A tryptophan on a β-strand, flanked by lysines and a loop with two consecutive prolines, marked the binding site on YwzG, a putative DNA-binding protein from bacteria. A 63-residue helical minibinder was mutated against it, each round starting from the best design so far, the template. Structures and outcomes alike were computed, with predictions rather than experiments settling each comparison.

Target sequence: MKIENTKAQMRKGILEYCILSVIEKGDAYASDIIEALKRNKMLVVEGTLYPLLTRLKNADLLTYRWEESSSGPPRKYYALTEKGEGFKEELATTWKELYIAVNSITKTTEL

Starting binder: DEYQDTYNQAKENAEEYVKAKNPKYRRLGIRLKALVDRFENGERTEEVVRQMREILKIIYADQ

Predicted complex (target, then binder):
């Protein structure tokens, strides 16, 4: 069993929760999301982020508008939908429950 | 699936990039739209998807 595969599996659902939470705090370009994750030691490359944003948008959890400058490319500017806000709150609840359960199980051997 | 994920990304970007004011990005959009059209017409091959990915890589580097 490869440790890097196990690490990726452990992070799988948490990344969605983190991304939705970043966008909830303010509408964002993908570059803003990458930077926010990087500041918090959760490095995500573009090859991982863009497919995920597309899936979240197609699930109606995100929406976006196109913004363009005369010198640069069109860019997507993301926001949460109402469904996305609710989904993020469900993930927050699940994360809290998981965190408490895992800490209880993994710490009990010290008593 | 992976092919559908790539197609979804390509379609979204192509629809906007074909209208881009900057000709560099408009030309990328036109190329991507042609691949999207081929995929929609049934040419759902690894080669078409690979070319979509190459264009998307260029697009994402500048976004």
């Amino acid at each position: 069993m490869k440790i890097e595969n196990t690490k990726a599996q452990m992070r799988k659902g948490i990344l969605e929760y983190c991304i939705l939470s970043v966008i909830e705090k303010g509408d964002a370009y993908a570059s803003d999301i990458i930077e926010a994750l990087k500041r918090n030691k959760m490095l995500v490359v573009e090859g991982t982020l863009y497919p995920l944003l597309t899936r979240l948008k197609n699930a109606d959890l995100l929406t976006y508008r196109w913004e363009e400058s005369s010198s640069g490319p069109p860019r997507k500017y993301y926001a949460l939908t109402e469904k996305g806000e609710g989904f993020k709150e469900e993930l927050a609840t699940t994360w809290k429950e998981l965190y408490i359960a895992v800490n209880s199980i993994t710490k009990t051997t010290e008593l | 699936d992976e092919y559908q994920d790539t197609y979804n990304q390509a379609k979204e970007n192509a629809e906007e990039y074909v209208k881009a004011k900057n000709p560099k990005y408009r030309r990328l959009g036109i190329r991507l739209k042609a691949l999207v059209d081929r995929f929609e017409n049934g040419e759902r091959t690894e080669e078409v998807v690979r070319q979509m990915r190459e264009i998307l890589k260029i697009i994402y580097a500048d976004q």

Round 1 made Q9Y in the binder's first helix, where Gln9 lay against target Pro51 and Thr54. The variant was predicted to bind worse. The tyrosine kept Thr54 but traded Pro51 for target Tyr50, while binder Asp62 gained contact with target Pro73. The ring may have been too bulky to sit well against this target helix.

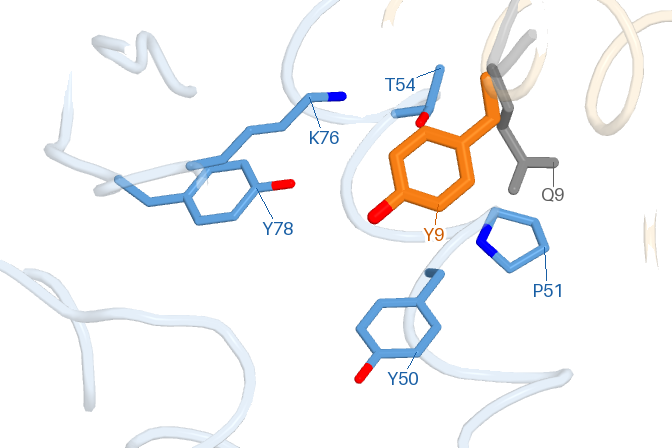
Q9Y near target Tyr50, Pro51 and Thr54, with the old side chain in gray, the new one in orange and target residues in blue. Only one of the repeated predictions is pictured each time, with dashes for its possible hydrogen bonds; the discussion ignores those that don't recur across predictions.

In round 2, Q63R replaced the binder's C-terminal glutamine, which rested on target Arg75 and hydrogen-bonded to it through the backbone. Predicted affinity was far lower. The new arginine could not be placed reliably, though repulsion from Arg75 was a plausible cause.

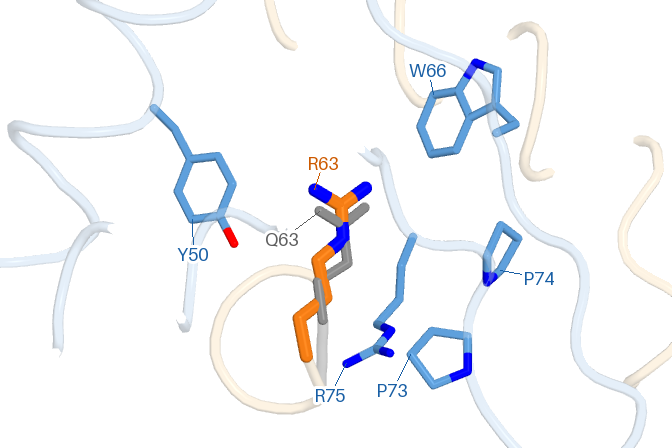
Q63R beside target Pro73, Pro74 and Arg75.

Round 3 tried N22S at a loop asparagine that only grazed target Ser70 and Ser71. Predicted binding was essentially unchanged, and the template stayed. Serine brushed the same residues and target Gly72, probably too lightly to matter.

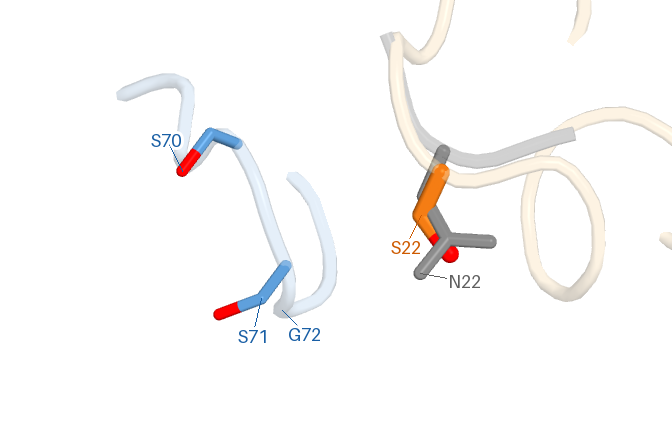
N22S with target Ser70, Ser71 and Gly72.

A61N, in round 4, altered a third-helix alanine that scarcely reached target Glu46. The modelled interface held steady, and the mutation was set aside. Asparagine made the same marginal contact, apparently finding no partner for its amide.

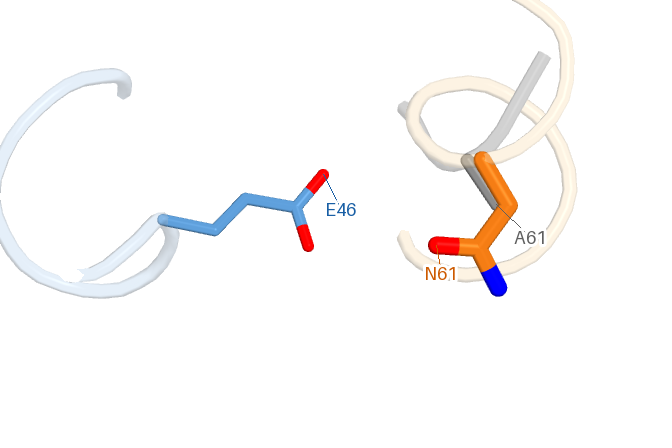
A61N next to target Glu46.

Round 5 introduced Y17A in the first helix. Binder Tyr17 had packed against target Trp66, Pro73 and Pro74 and hydrogen-bonded to the Pro74 backbone. The mutation was predicted to destabilize the complex. Alanine's placement was uncertain, but a methyl group presumably could replace neither the ring's packing nor the hydrogen bond.

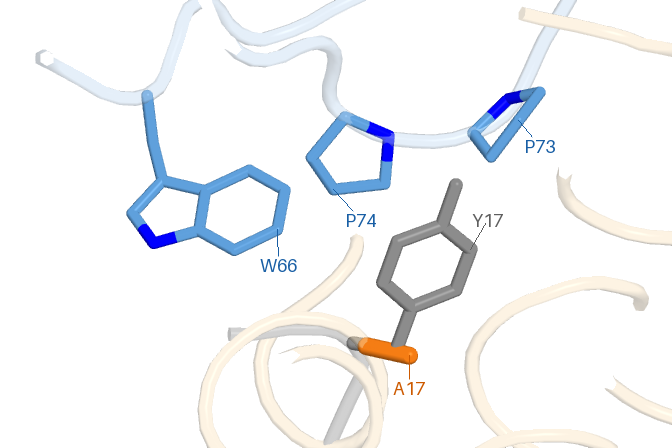
Y17A among target Trp66, Pro73 and Pro74.

Round 6 tested E12L on the same helix, where Glu12 formed salt bridges with target Lys57 and Lys76 and leaned on target Tyr64. The modelled interface deteriorated. No dependable pose emerged for leucine, which likely left both lysines without a countercharge.

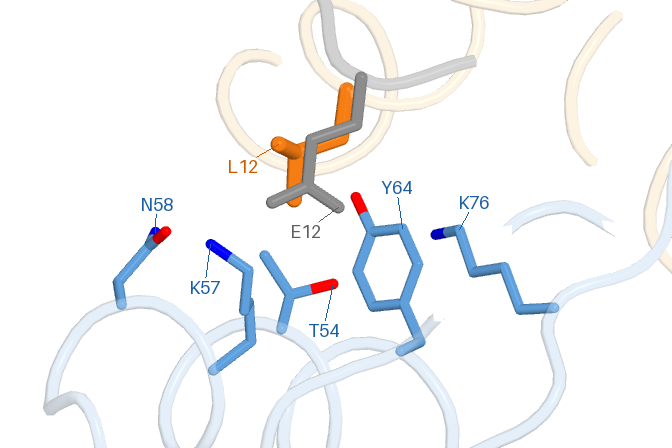
E12L with target Lys57, Tyr64 and Lys76.

In round 7, N8F changed a first-helix asparagine at the fringe of target Thr54 and Asn58. Predicted affinity stayed about level, so the template was retained. Phenylalanine also merely skimmed these polar residues, suggesting that they offered a ring little to bury against.

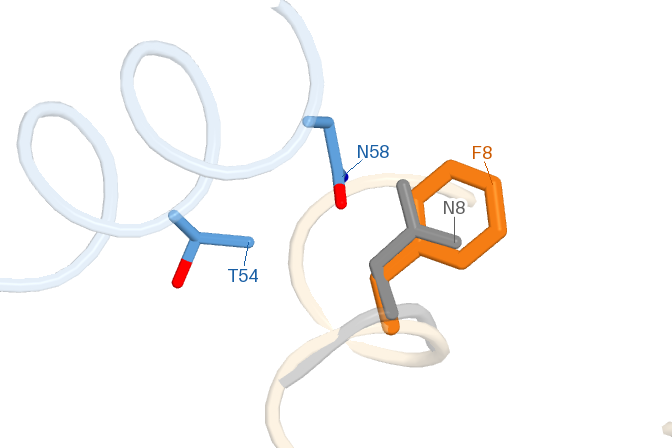
N8F near target Thr54 and Asn58.

Round 8 made Q63F at the terminal glutamine that packed and bonded with target Arg75. This design was predicted to bind worse. The ring's position was unresolved, leaving no contacts to explain the result. Taken with Q63R, it suggested that the terminus preferred a neutral polar side chain of modest size.

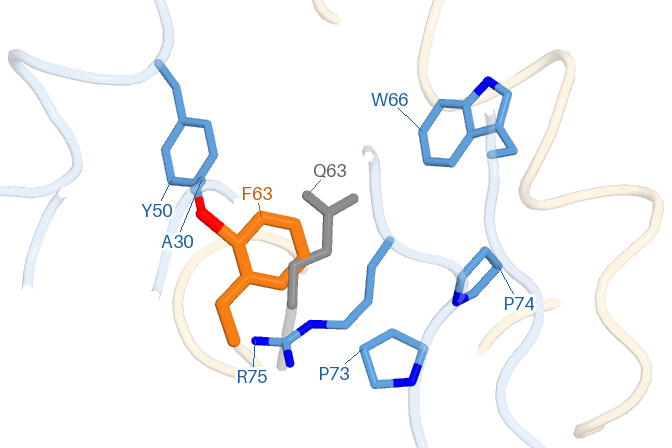
Q63F with target Tyr50, Trp66, Pro74 and Arg75.

Round 9 brought N8D to the asparagine lying just within reach of target Thr54 and Asn58. Predicted affinity was higher, and this design became the template. Asp8 hydrogen-bonded to Asn58, perhaps because a carboxylate accepts such bonds more strongly than an amide. The site's positive charges may also have favored it.

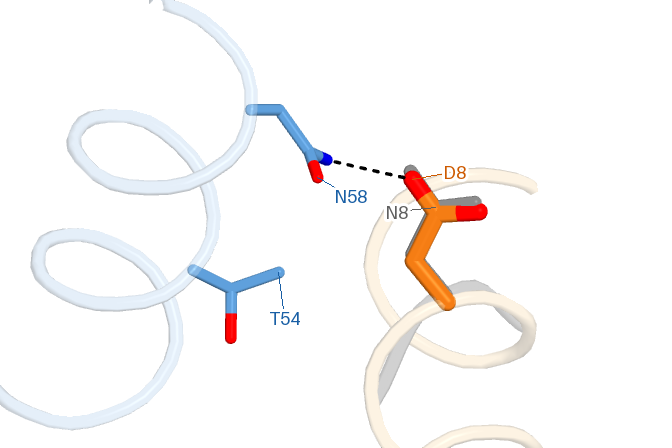
N8D near target Thr54 and Asn58.

In round 10, E12Q replaced the glutamate that bridged target Lys57 and Lys76 beside Tyr64. The change was predicted to destabilize the complex relative to the N8D template. Glutamine kept only a hydrogen bond to Lys76. Since the two side chains are nearly the same shape, lost charge was the likely cause.

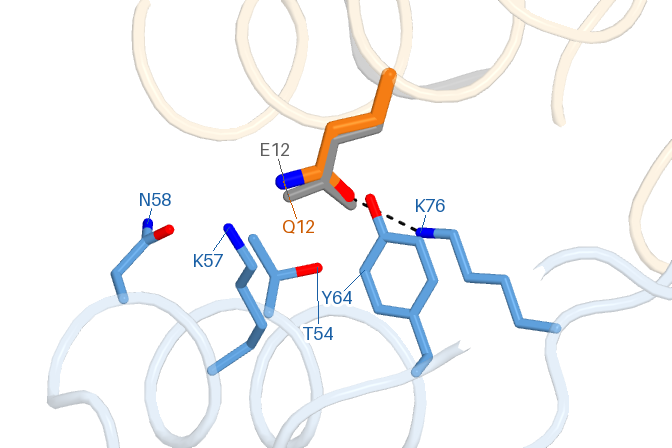
E12Q with target Lys57, Tyr64 and Lys76.

Round 11 applied Y60S to the third helix, where binder Tyr60 rested against target Tyr50. The modelled interface deteriorated sharply. Serine still contacted Tyr50, as binder Gln9 now did, but binder Lys21 lost its backbone hydrogen bond to target Glu68. The small serine probably supplied much less buried surface than the ring, even though a contact survived.

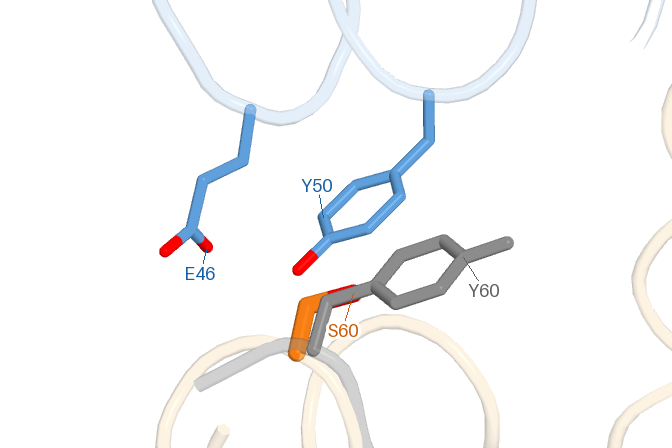
Y60S beside target Glu46 and Tyr50.

E12Y followed in round 12, again at the glutamate paired with target Lys57 and Lys76. The variant was predicted to bind far worse. Tyrosine could not be positioned with confidence. Like leucine and glutamine it removed the negative charge, and its bulk may have added to the cost.

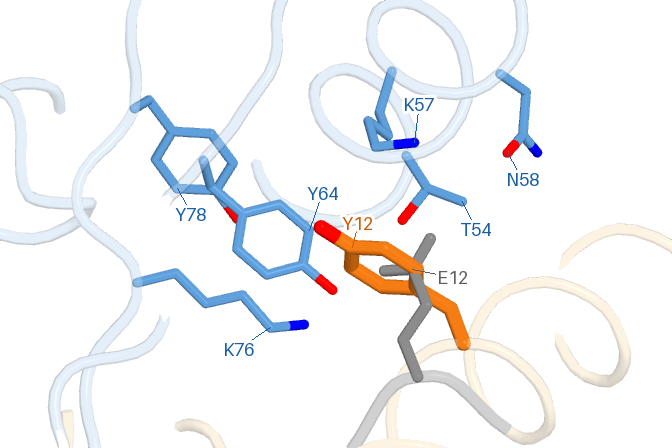
E12Y among target Lys57, Tyr64, Lys76 and Tyr78.

Round 13 made D62E at a third-helix aspartate in glancing contact with target Pro73. Predicted affinity hardly moved, and the mutation was not kept. Glutamate touched the proline just as faintly, so the extra length seemed to add nothing.

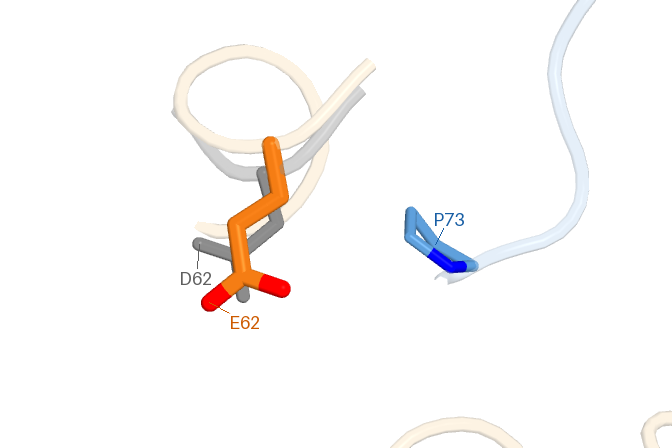
D62E next to target Pro73.

In round 14, A20K replaced a loop alanine nestled against target Pro74. Predicted affinity was lower. Lysine kept that contact and formed a salt bridge with target Glu68, but binder Tyr17 lost its packing against target Pro73, and binder Lys21 its backbone bond to Glu68. The new ion pair apparently did not repay the disturbance to its neighbors.

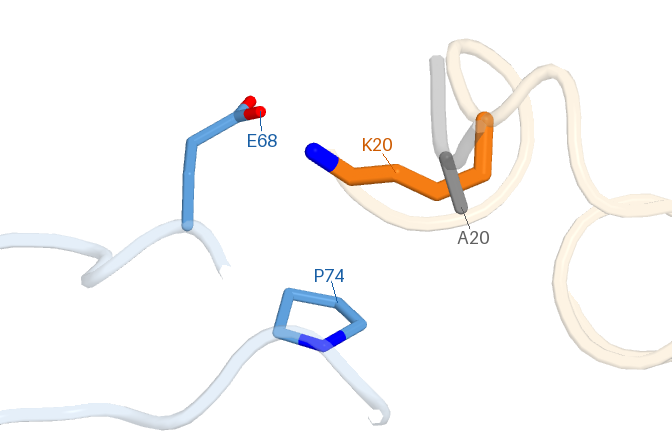
A20K with target Glu68 and Pro74.

Round 15 tried N22M at the loop asparagine, which in this template only brushed target Glu68 and Ser71. The modelled interface improved, making N8D+N22M the template. Methionine lay along target Ser71 and Gly72, although binder Gln63 lost a hydrogen bond to the backbone of target Pro74. A long, flexible side chain probably covered surface that asparagine and serine could barely reach.

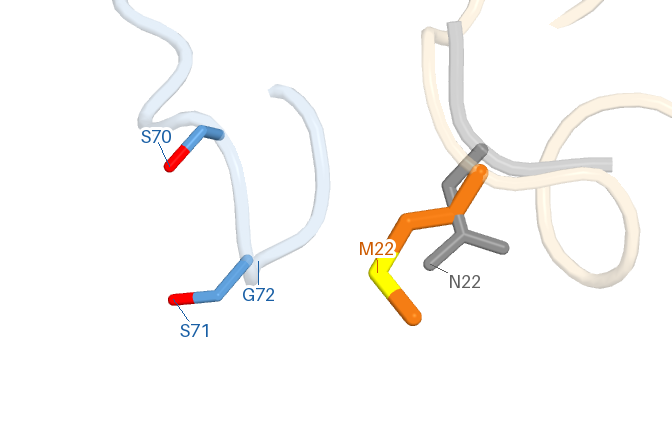
N22M with target Ser70, Ser71 and Gly72.

Round 16 introduced N13Y at a first-helix asparagine that lightly touched target Trp66 and Lys76. The variant was predicted to bind better and was carried forward. Tyr13 packed against both residues, plausibly because a broad ring suits an indole and a lysine's hydrocarbon stem. Other shifts may have contributed: binder Gln9 reached target Tyr50, binder Asp62 settled on target Pro73, and binder Gln63 made a backbone hydrogen bond to target Ser31. Meanwhile, the binder's Asp8, Tyr17 and Met22 lost their respective links to target Asn58, Trp66 and Gly72.

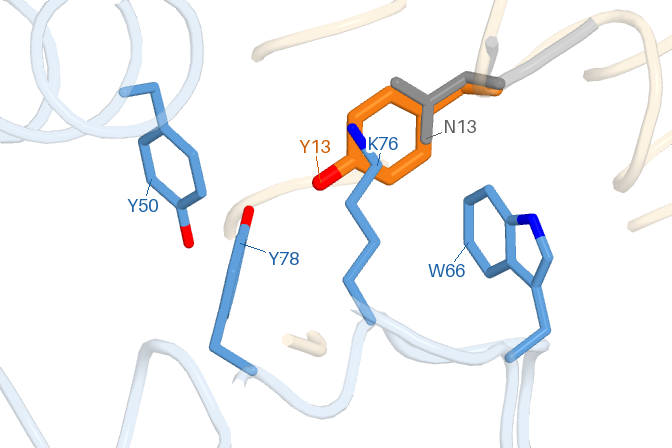
N13Y among target Tyr50, Trp66, Lys76 and Tyr78.

The best design overall was N8D+N13Y+N22M, which had a confidently modelled interface and was predicted to bind far better than the start.

Final binder: DEYQDTYDQAKEYAEEYVKAKMPKYRRLGIRLKALVDRFENGERTEEVVRQMREILKIIYADQ

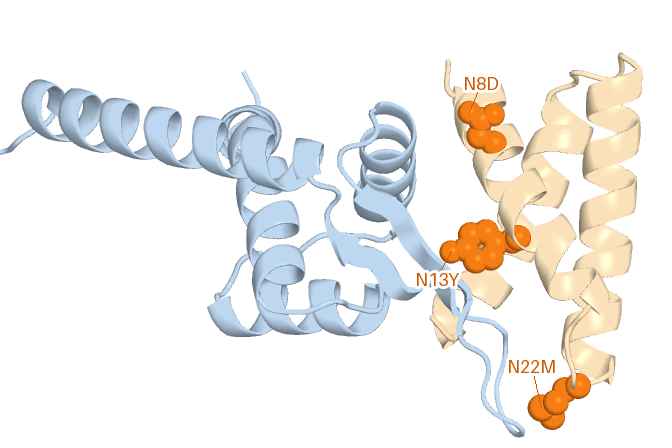
The final complex, with the target in pale blue, the binder in pale orange and the side chains changed by N8D+N13Y+N22M as orange spheres.

Against YwzG, the predictions favored aromatic packing around a well-placed negative charge. They called for glutamate at binder position 12 to pair with target Lys57 and Lys76, and for tyrosines at 13 against target Trp66 and Lys76, at 17 against the target's proline pair, and at 60 against target Tyr50. They also preferred a small alanine at binder position 20, a long hydrophobic methionine at 22, a neutral glutamine at 63 and aspartate at 8, though its hydrogen bond did not persist. Binder Asp5 paired with target Arg55, and binder Glu16 and Tyr25 packed around the target's prolines, but these positions went untested.

The changes to avoid, by the same predictions, were neutralizing binder position 12, shrinking the rings at 17 or 60, and placing tyrosine at 9, lysine at 20, or arginine or phenylalanine at 63. The predicted gains all came at positions that had hardly engaged the target, once they carried a side chain suited to the surface opposite.